User: What surface of the phage tail terminator protein from Neisseriaceae does this 64-residue minibinder cover?

Target: MSLAMHDNMLAVYPHILERLRGVQGVKAVKEIGELAELVSQLREKRKTAPLDGAVYVVFGGAEIAGEAGKSRQIKQTLYFTFVLCRTYVSGNRSTLYDTGAVLTAIQSAFQGWDAGKDVAAGTFRRTASPPIEYNDGFAFYPIAFAVDVVTVNPV

Starting binder: DSSEFLQYLIYVSFYRQIRIIAKQENPEEKAKELKKLIKKFLDNGYISEDIYERLMELIKKEIN

Advisor: It covers a largely hydrophobic face formed by several strands, a neighboring helix and the surrounding loops, mostly using its own first helix. All structures and binding changes here come from a prediction model, with nothing measured.

User: Binder Glu4 lies near the like-charged target Asp136, and binder Ile10 rests on target Leu35 and Leu38. What do E4Q and I10R do?

Advisor: They give a poorer predicted binder, so the start remains the parent sequence. Gln4 meets target Asn135, and Arg10 lies against the same leucines. Binder Leu6, Leu9 and Phe41 each lose some contact. Placing a charge on that hydrophobic patch probably outweighs any relief of repulsion.

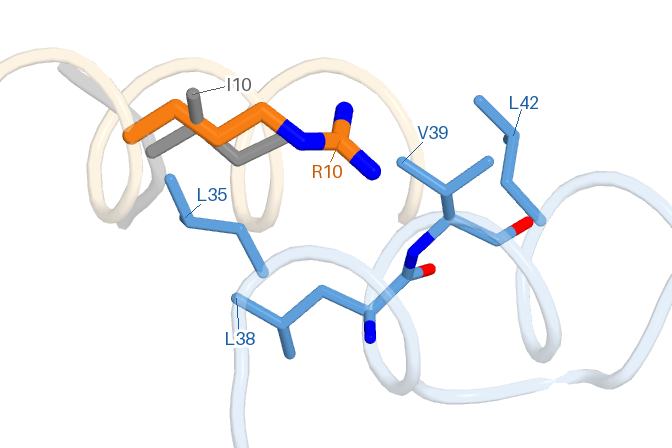
I10R beside target Leu35 and Leu38, with the old side chain gray, the new one orange and target residues blue. Here and below, any dashes link polar atoms that lie close in one sampled model; the text counts only contacts that most of the models share.

User: Binder Gln7 grazes target Leu42. Binder Tyr8 touches target Val83, Glu133 and Phe140 and hydrogen-bonds to the Pro131 backbone. What about Q7F with Y8F?

Advisor: This design is far more likely to bind, by the model, and becomes the parent sequence. Phe7 settles on target Leu42, while Phe8 gives up the hydrogen bond and lies against target Glu133, Phe140 and Pro142. Better nonpolar packing may explain the gain, though neither replacement can be credited alone.

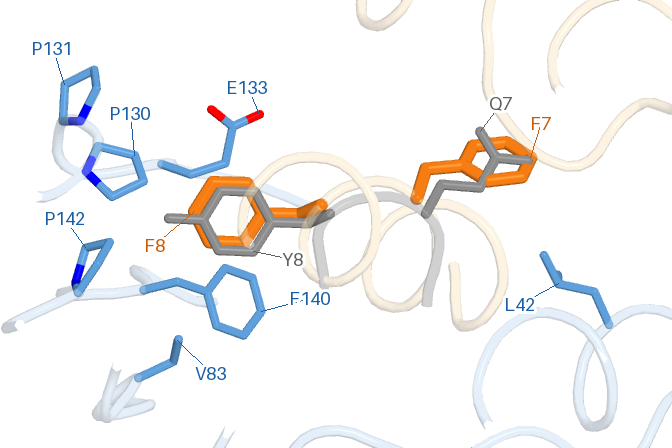
Q7F and Y8F among target Leu42, Glu133, Phe140 and Pro142.

User: And R16L with Y46N? Binder Arg16 touches target Gly60 and Tyr79 and hydrogen-bonds to the Ala128 backbone, while binder Tyr46 covers target Val39, Leu42 and Arg43.

Advisor: The result is a poorer predicted binder and is set aside. Leu16 keeps only target Gly60, and Asn46 loses target Arg43. Binder Lys23 also loses its salt bridge to target Glu63. The shorter side chains probably cover too little.

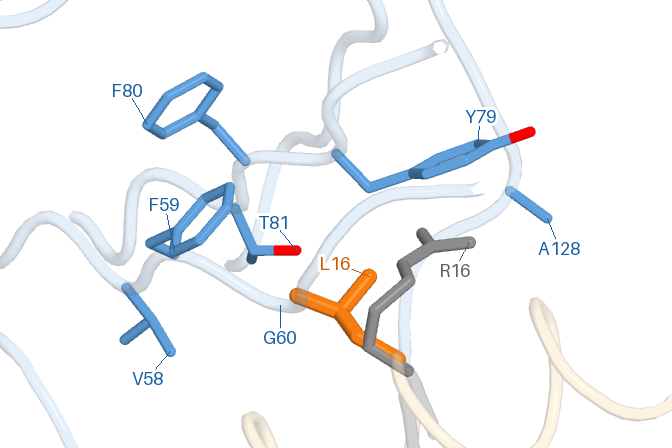
R16L near target Gly60, Tyr79 and Ala128.

User: Binder Asp1 brushes target Asp136, and binder Gln17 hydrogen-bonds to the backbone of target Gly60. How do D1S and Q17K fare?

Advisor: They make a better predicted binder, and both enter the parent sequence. Ser1 forms a backbone hydrogen bond to target Asp136, while Lys17 loses the Gly60 bond and only skims target Leu35. Less negative charge near Asp136 might help, but the contacts leave the cause unclear.

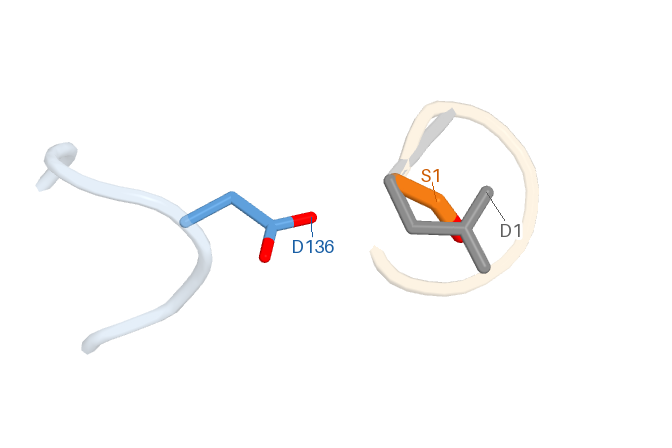
D1S beside target Asp136.

User: Binder Phe14 leans on target Leu35. Binder Tyr15 lies over target Ser129 and Pro130, hydrogen-bonding to the serine's backbone. What follows from F14D and Y15N?

Advisor: By the model, the design is far less likely to bind, and it is dropped. It cannot be placed reliably on the target, so its contacts are unknown. Trading adjacent rings for small polar groups plausibly removes packing and weakens the helix.

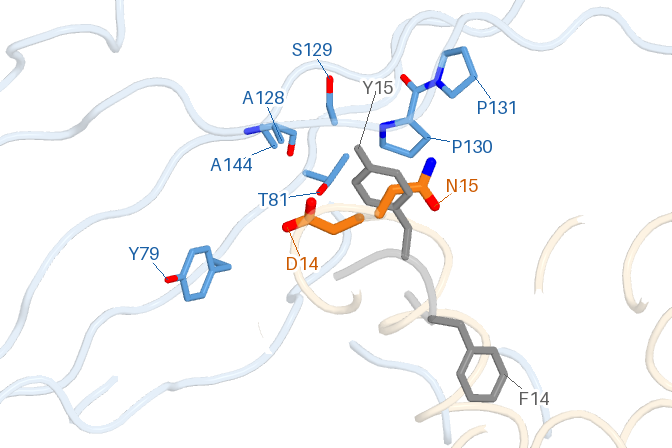
F14D and Y15N, laid onto the parent sequence's pose, with target Ala128, Ser129 and Pro130.

User: What about S3N, N26D and E53D? Binder Ser3 hydrogen-bonds to target Lys47, while binder Asn26 and Glu53 have no consistent target contact.

Advisor: This is a much poorer predicted binder, so the parent sequence stands. Asn3 touches target Leu42 in place of bonding to Lys47, and neither aspartate engages the target. That small shift hardly explains so large a loss.

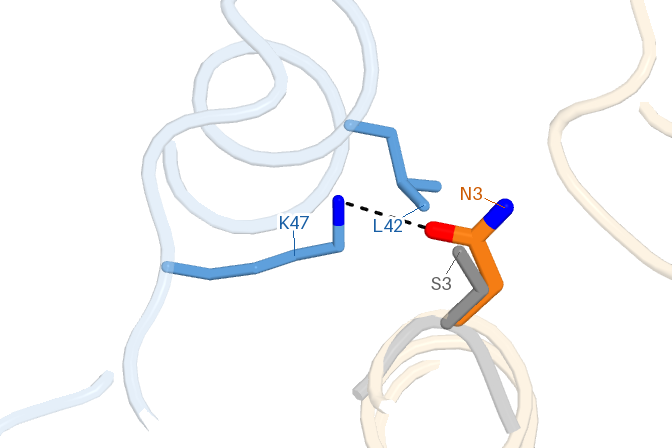
S3N near target Leu42 and Lys47.

User: Binder Arg16 still meets target Gly60, Tyr79 and Ala128, and binder Tyr46 meets target Val39, Leu42 and Arg43. What if the replacements are R16M and Y46V?

Advisor: The design is about as likely to bind, by the model, and is not kept. Met16 loses the Ala128 bond but spreads over target Val58, Gly60, Tyr79, Phe80 and Thr81. Val46 loses target Arg43, and binder Ser3 its bond to target Lys47. Methionine's broad packing may offset those losses.

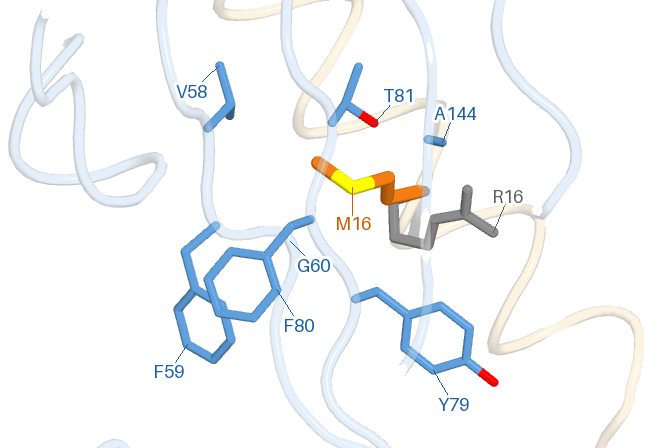
R16M among target Val58, Gly60, Tyr79 and Thr81.

User: Binder Ser1 bonds to target Asp136, binder Glu4 touches target Asn135, and binder Ser13 touches target Leu35. What do S1D, E4G and S13I bring?

Advisor: A better predicted binder emerges, and it becomes the parent sequence. Ile13 spans target Leu35 and Val58, while Asp1 and Gly4 make only glancing contact and binder Phe5 and Leu9 shed some packing. Isoleucine plausibly suits that nonpolar gap, though its effect is not isolated.

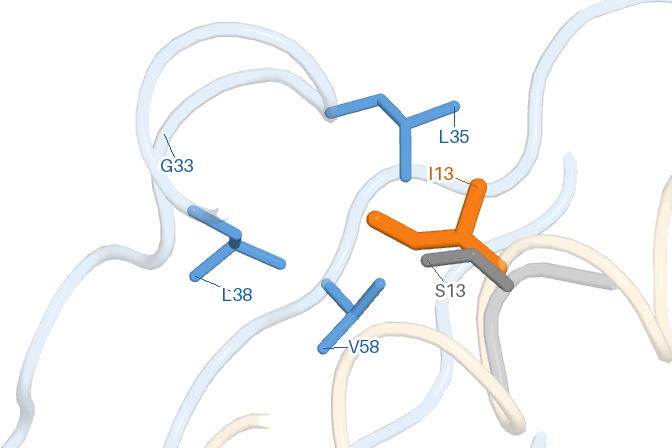
S13I near target Leu35, Leu38 and Val58.

User: Binder Ser3 now only skims target Leu42 and Lys47, and binder Asn64 has no lasting contact. What about S3N with N64G?

Advisor: It is an equally good predicted binder, and the parent sequence stays. Asn3 rests on target Leu42 and Gly64 remains free, so asparagine seems tolerable at position 3 here.

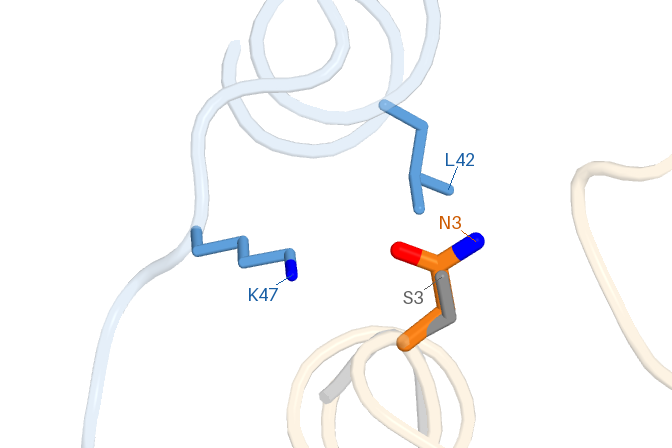
S3N beside target Leu42 and Lys47.

User: And S2E with E62L? Binder Ser2 grazes target Lys47, and binder Glu62 is off the interface.

Advisor: The model finds it no more or less likely to bind, so neither is carried forward. Glu2 reaches target Lys47, Thr48 and Ala49, while Leu62 gains no partner. Extra contact at this edge apparently adds little.

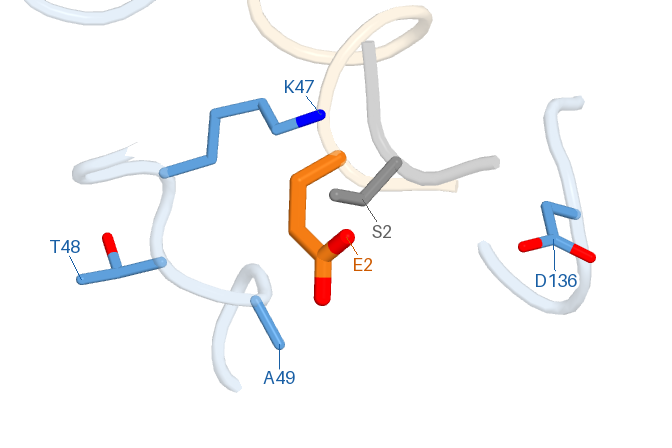
S2E near target Lys47, Thr48 and Ala49.

User: Binder Glu25, Glu49 and Glu53 make no stable contact with the target. How do E25P, E49Q and E53D turn out?

Advisor: They yield a comparable predicted binder and are not retained. The new residues also stay clear of the target, which probably explains it.

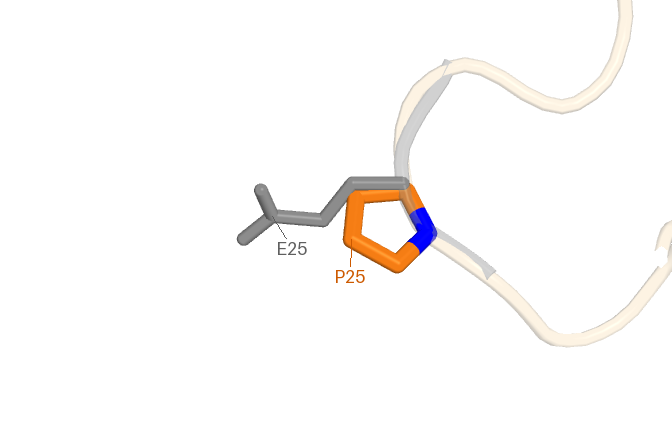
E25P, with no target residue close enough to draw.

User: Binder Ile10 sits on target Leu35 and Leu38, and binder Arg54 forms a salt bridge with target Glu133. What happens with I10H and R54M?

Advisor: The design is far less likely to bind, by the model, and is discarded. His10 still meets both leucines, but Met54 leaves the target. The lost salt bridge, a more polar group on the leucines, or both could be responsible.

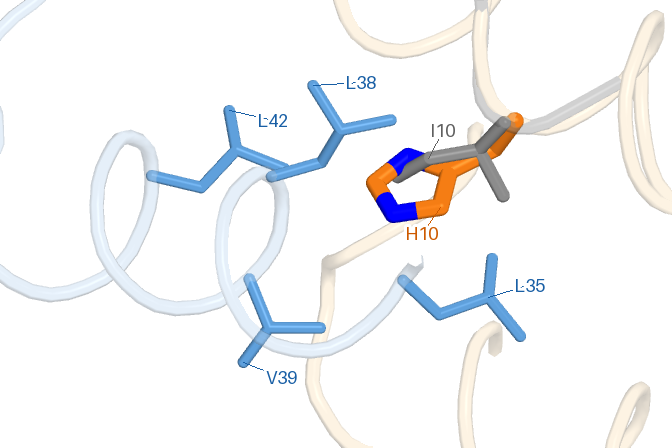
I10H beside target Leu35 and Leu38.

User: What about pairing S3N with E25P? Binder Ser3 brushes target Leu42 and Lys47, and binder Glu25 lies outside the interface.

Advisor: As a predicted binder it is level with the parent sequence, which stays. Asn3 again touches target Leu42, and Pro25 is uninvolved. Since S3N and E53D both appear in neutral designs, N26D becomes the suspect for the earlier large loss, although the parent sequence differs.

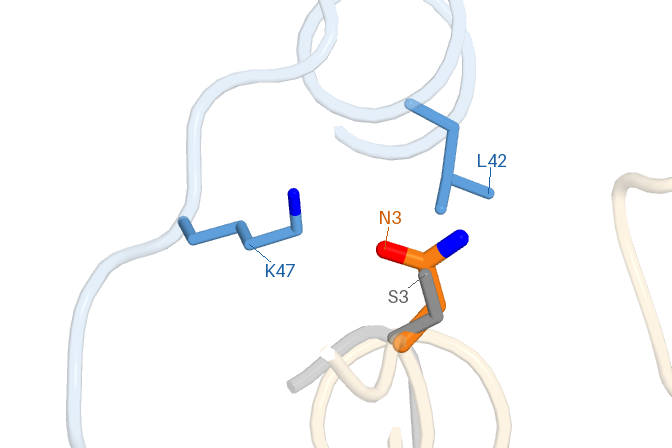
S3N with target Leu42 and Lys47.

User: Binder Phe5 nestles among target Pro50, Tyr56 and Phe140, and binder Ile20 touches target Tyr79. What do F5I and I20W do?

Advisor: They produce a much poorer predicted binder and are left behind. Ile5 keeps those neighbors and adds target Thr48, while Trp20 shifts to target Glu63. Despite some new packing elsewhere, binder Arg16 and Lys23 lose hydrogen bonds and binder Phe14 loses target Leu35. The pocket may prefer a ring, or tryptophan may displace the helix.

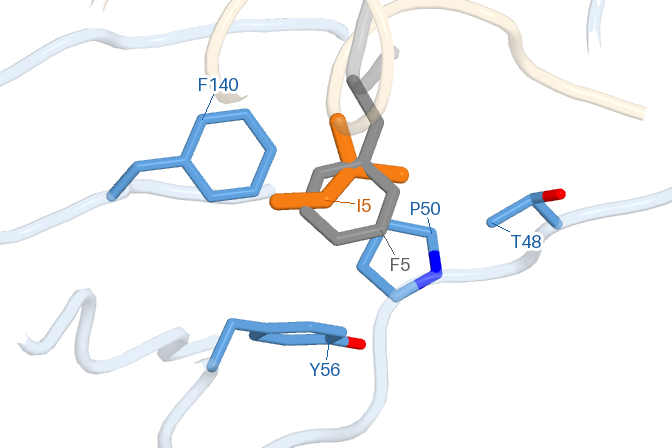
F5I among target Pro50, Tyr56 and Phe140.

User: And G4S with F41W? Binder Gly4 skims target Asn135, and binder Phe41 covers target Leu35 and Val39.

Advisor: By the model this design is less likely to bind, so it is not adopted. Ser4 grazes target Asn135 and Asp136. Trp41 keeps the same partners, but binder Phe14 loses target Leu35, which suggests crowding by the larger ring.

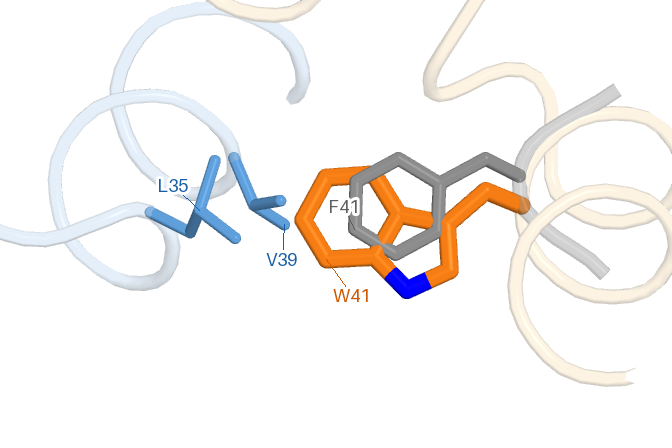
F41W beside target Leu35 and Val39.

User: Binder Asp1 brushes target Lys47 and Asp136. Binder Lys23 has a salt bridge to target Glu63 and a hydrogen bond to target Tyr79. How do D1S and K23L compare?

Advisor: They give neither a better nor a poorer predicted binder, and the parent sequence holds. Leu23 simply rests on target Glu63, while binder Ser1 and Ser2 gain hydrogen bonds to target Asp136 and Thr48, respectively. Either the lysine's bonds matter little or the gains compensate.

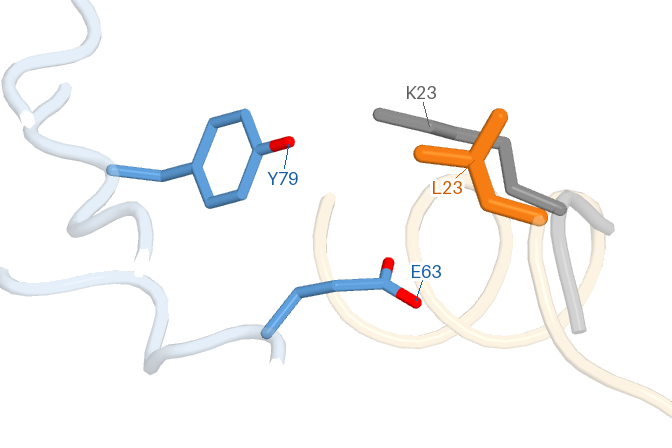
K23L near target Glu63 and Tyr79.

User: What about S2K with L9G? Binder Ser2 grazes target Lys47, and binder Leu9 fits against target Ile32 and Leu38.

Advisor: The model makes this design far less likely to bind, and it goes no further. Lys2 reaches target Lys47, Thr48 and Ala49, but Gly9 scarcely meets the leucine's partners, and binder Ile13 loses target Val58. Glycine probably leaves a cavity and loosens the helix, though lysine beside target Lys47 could also hurt.

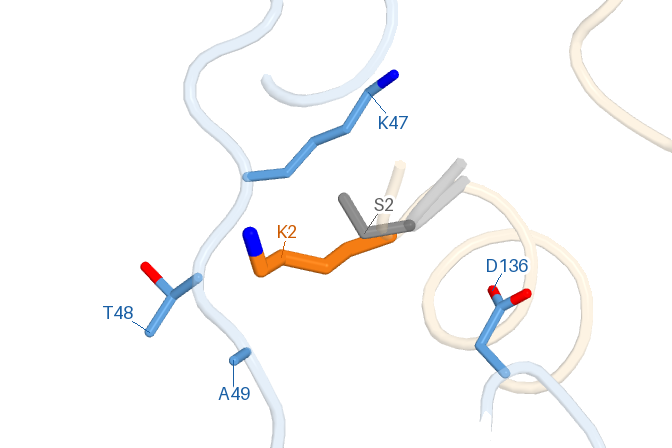
S2K near target Lys47, Thr48 and Ala49.

User: Binder Asp1 skims target Lys47 and Asp136, and binder Leu6 lies on target Gln41 and Leu42. What comes of D1R and L6H?

Advisor: The design is a similar predicted binder, leaving the parent sequence unchanged. Arg1 makes a backbone hydrogen bond to target Lys47 and touches Ala49. His6 keeps the leucine's partners, hydrogen-bonds to target Gln41 and reaches Lys47. This partly polar rim seems to accept either side chain.

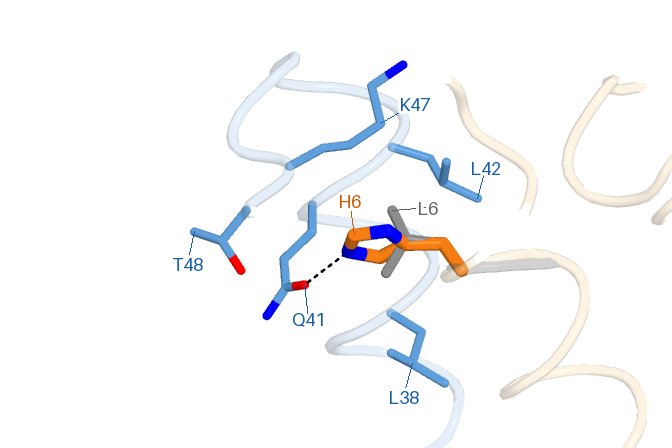
L6H among target Gln41, Leu42 and Lys47.

User: Which design is best overall?

Advisor: The parent sequence carrying E4G, Q7F, Y8F, S13I and Q17K, a far better predicted binder than the start, with a confidently modelled interface: DSSGFLFFLIYVIFYRKIRIIAKQENPEEKAKELKKLIKKFLDNGYISEDIYERLMELIKKEIN

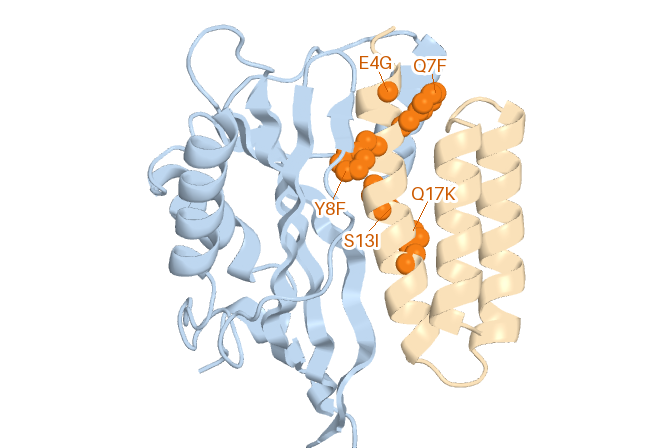
The final complex, with the target pale blue, the binder pale orange and side chains that differ from the start as orange spheres.

User: What does this target want from a binder?

Advisor: The predictions favor a broad hydrophobic face on the first helix, though grouped replacements make each position's role an inference. On the binder, that means aromatic rings at 5, 7, 8, 14 and 15 and aliphatic side chains at 9, 10, 12 and 13, supported by Phe41. Position 16 appears to need length, as in arginine or methionine, and Arg54 is worth keeping opposite target Glu133. Binder positions 1 to 3, 6 and 23 look more forgiving.

The predictions argue against charged or polar groups at binder positions 10 and 14, small side chains at 9 and 15, tryptophan at 20 or 41 and, more tentatively, aspartate at 26.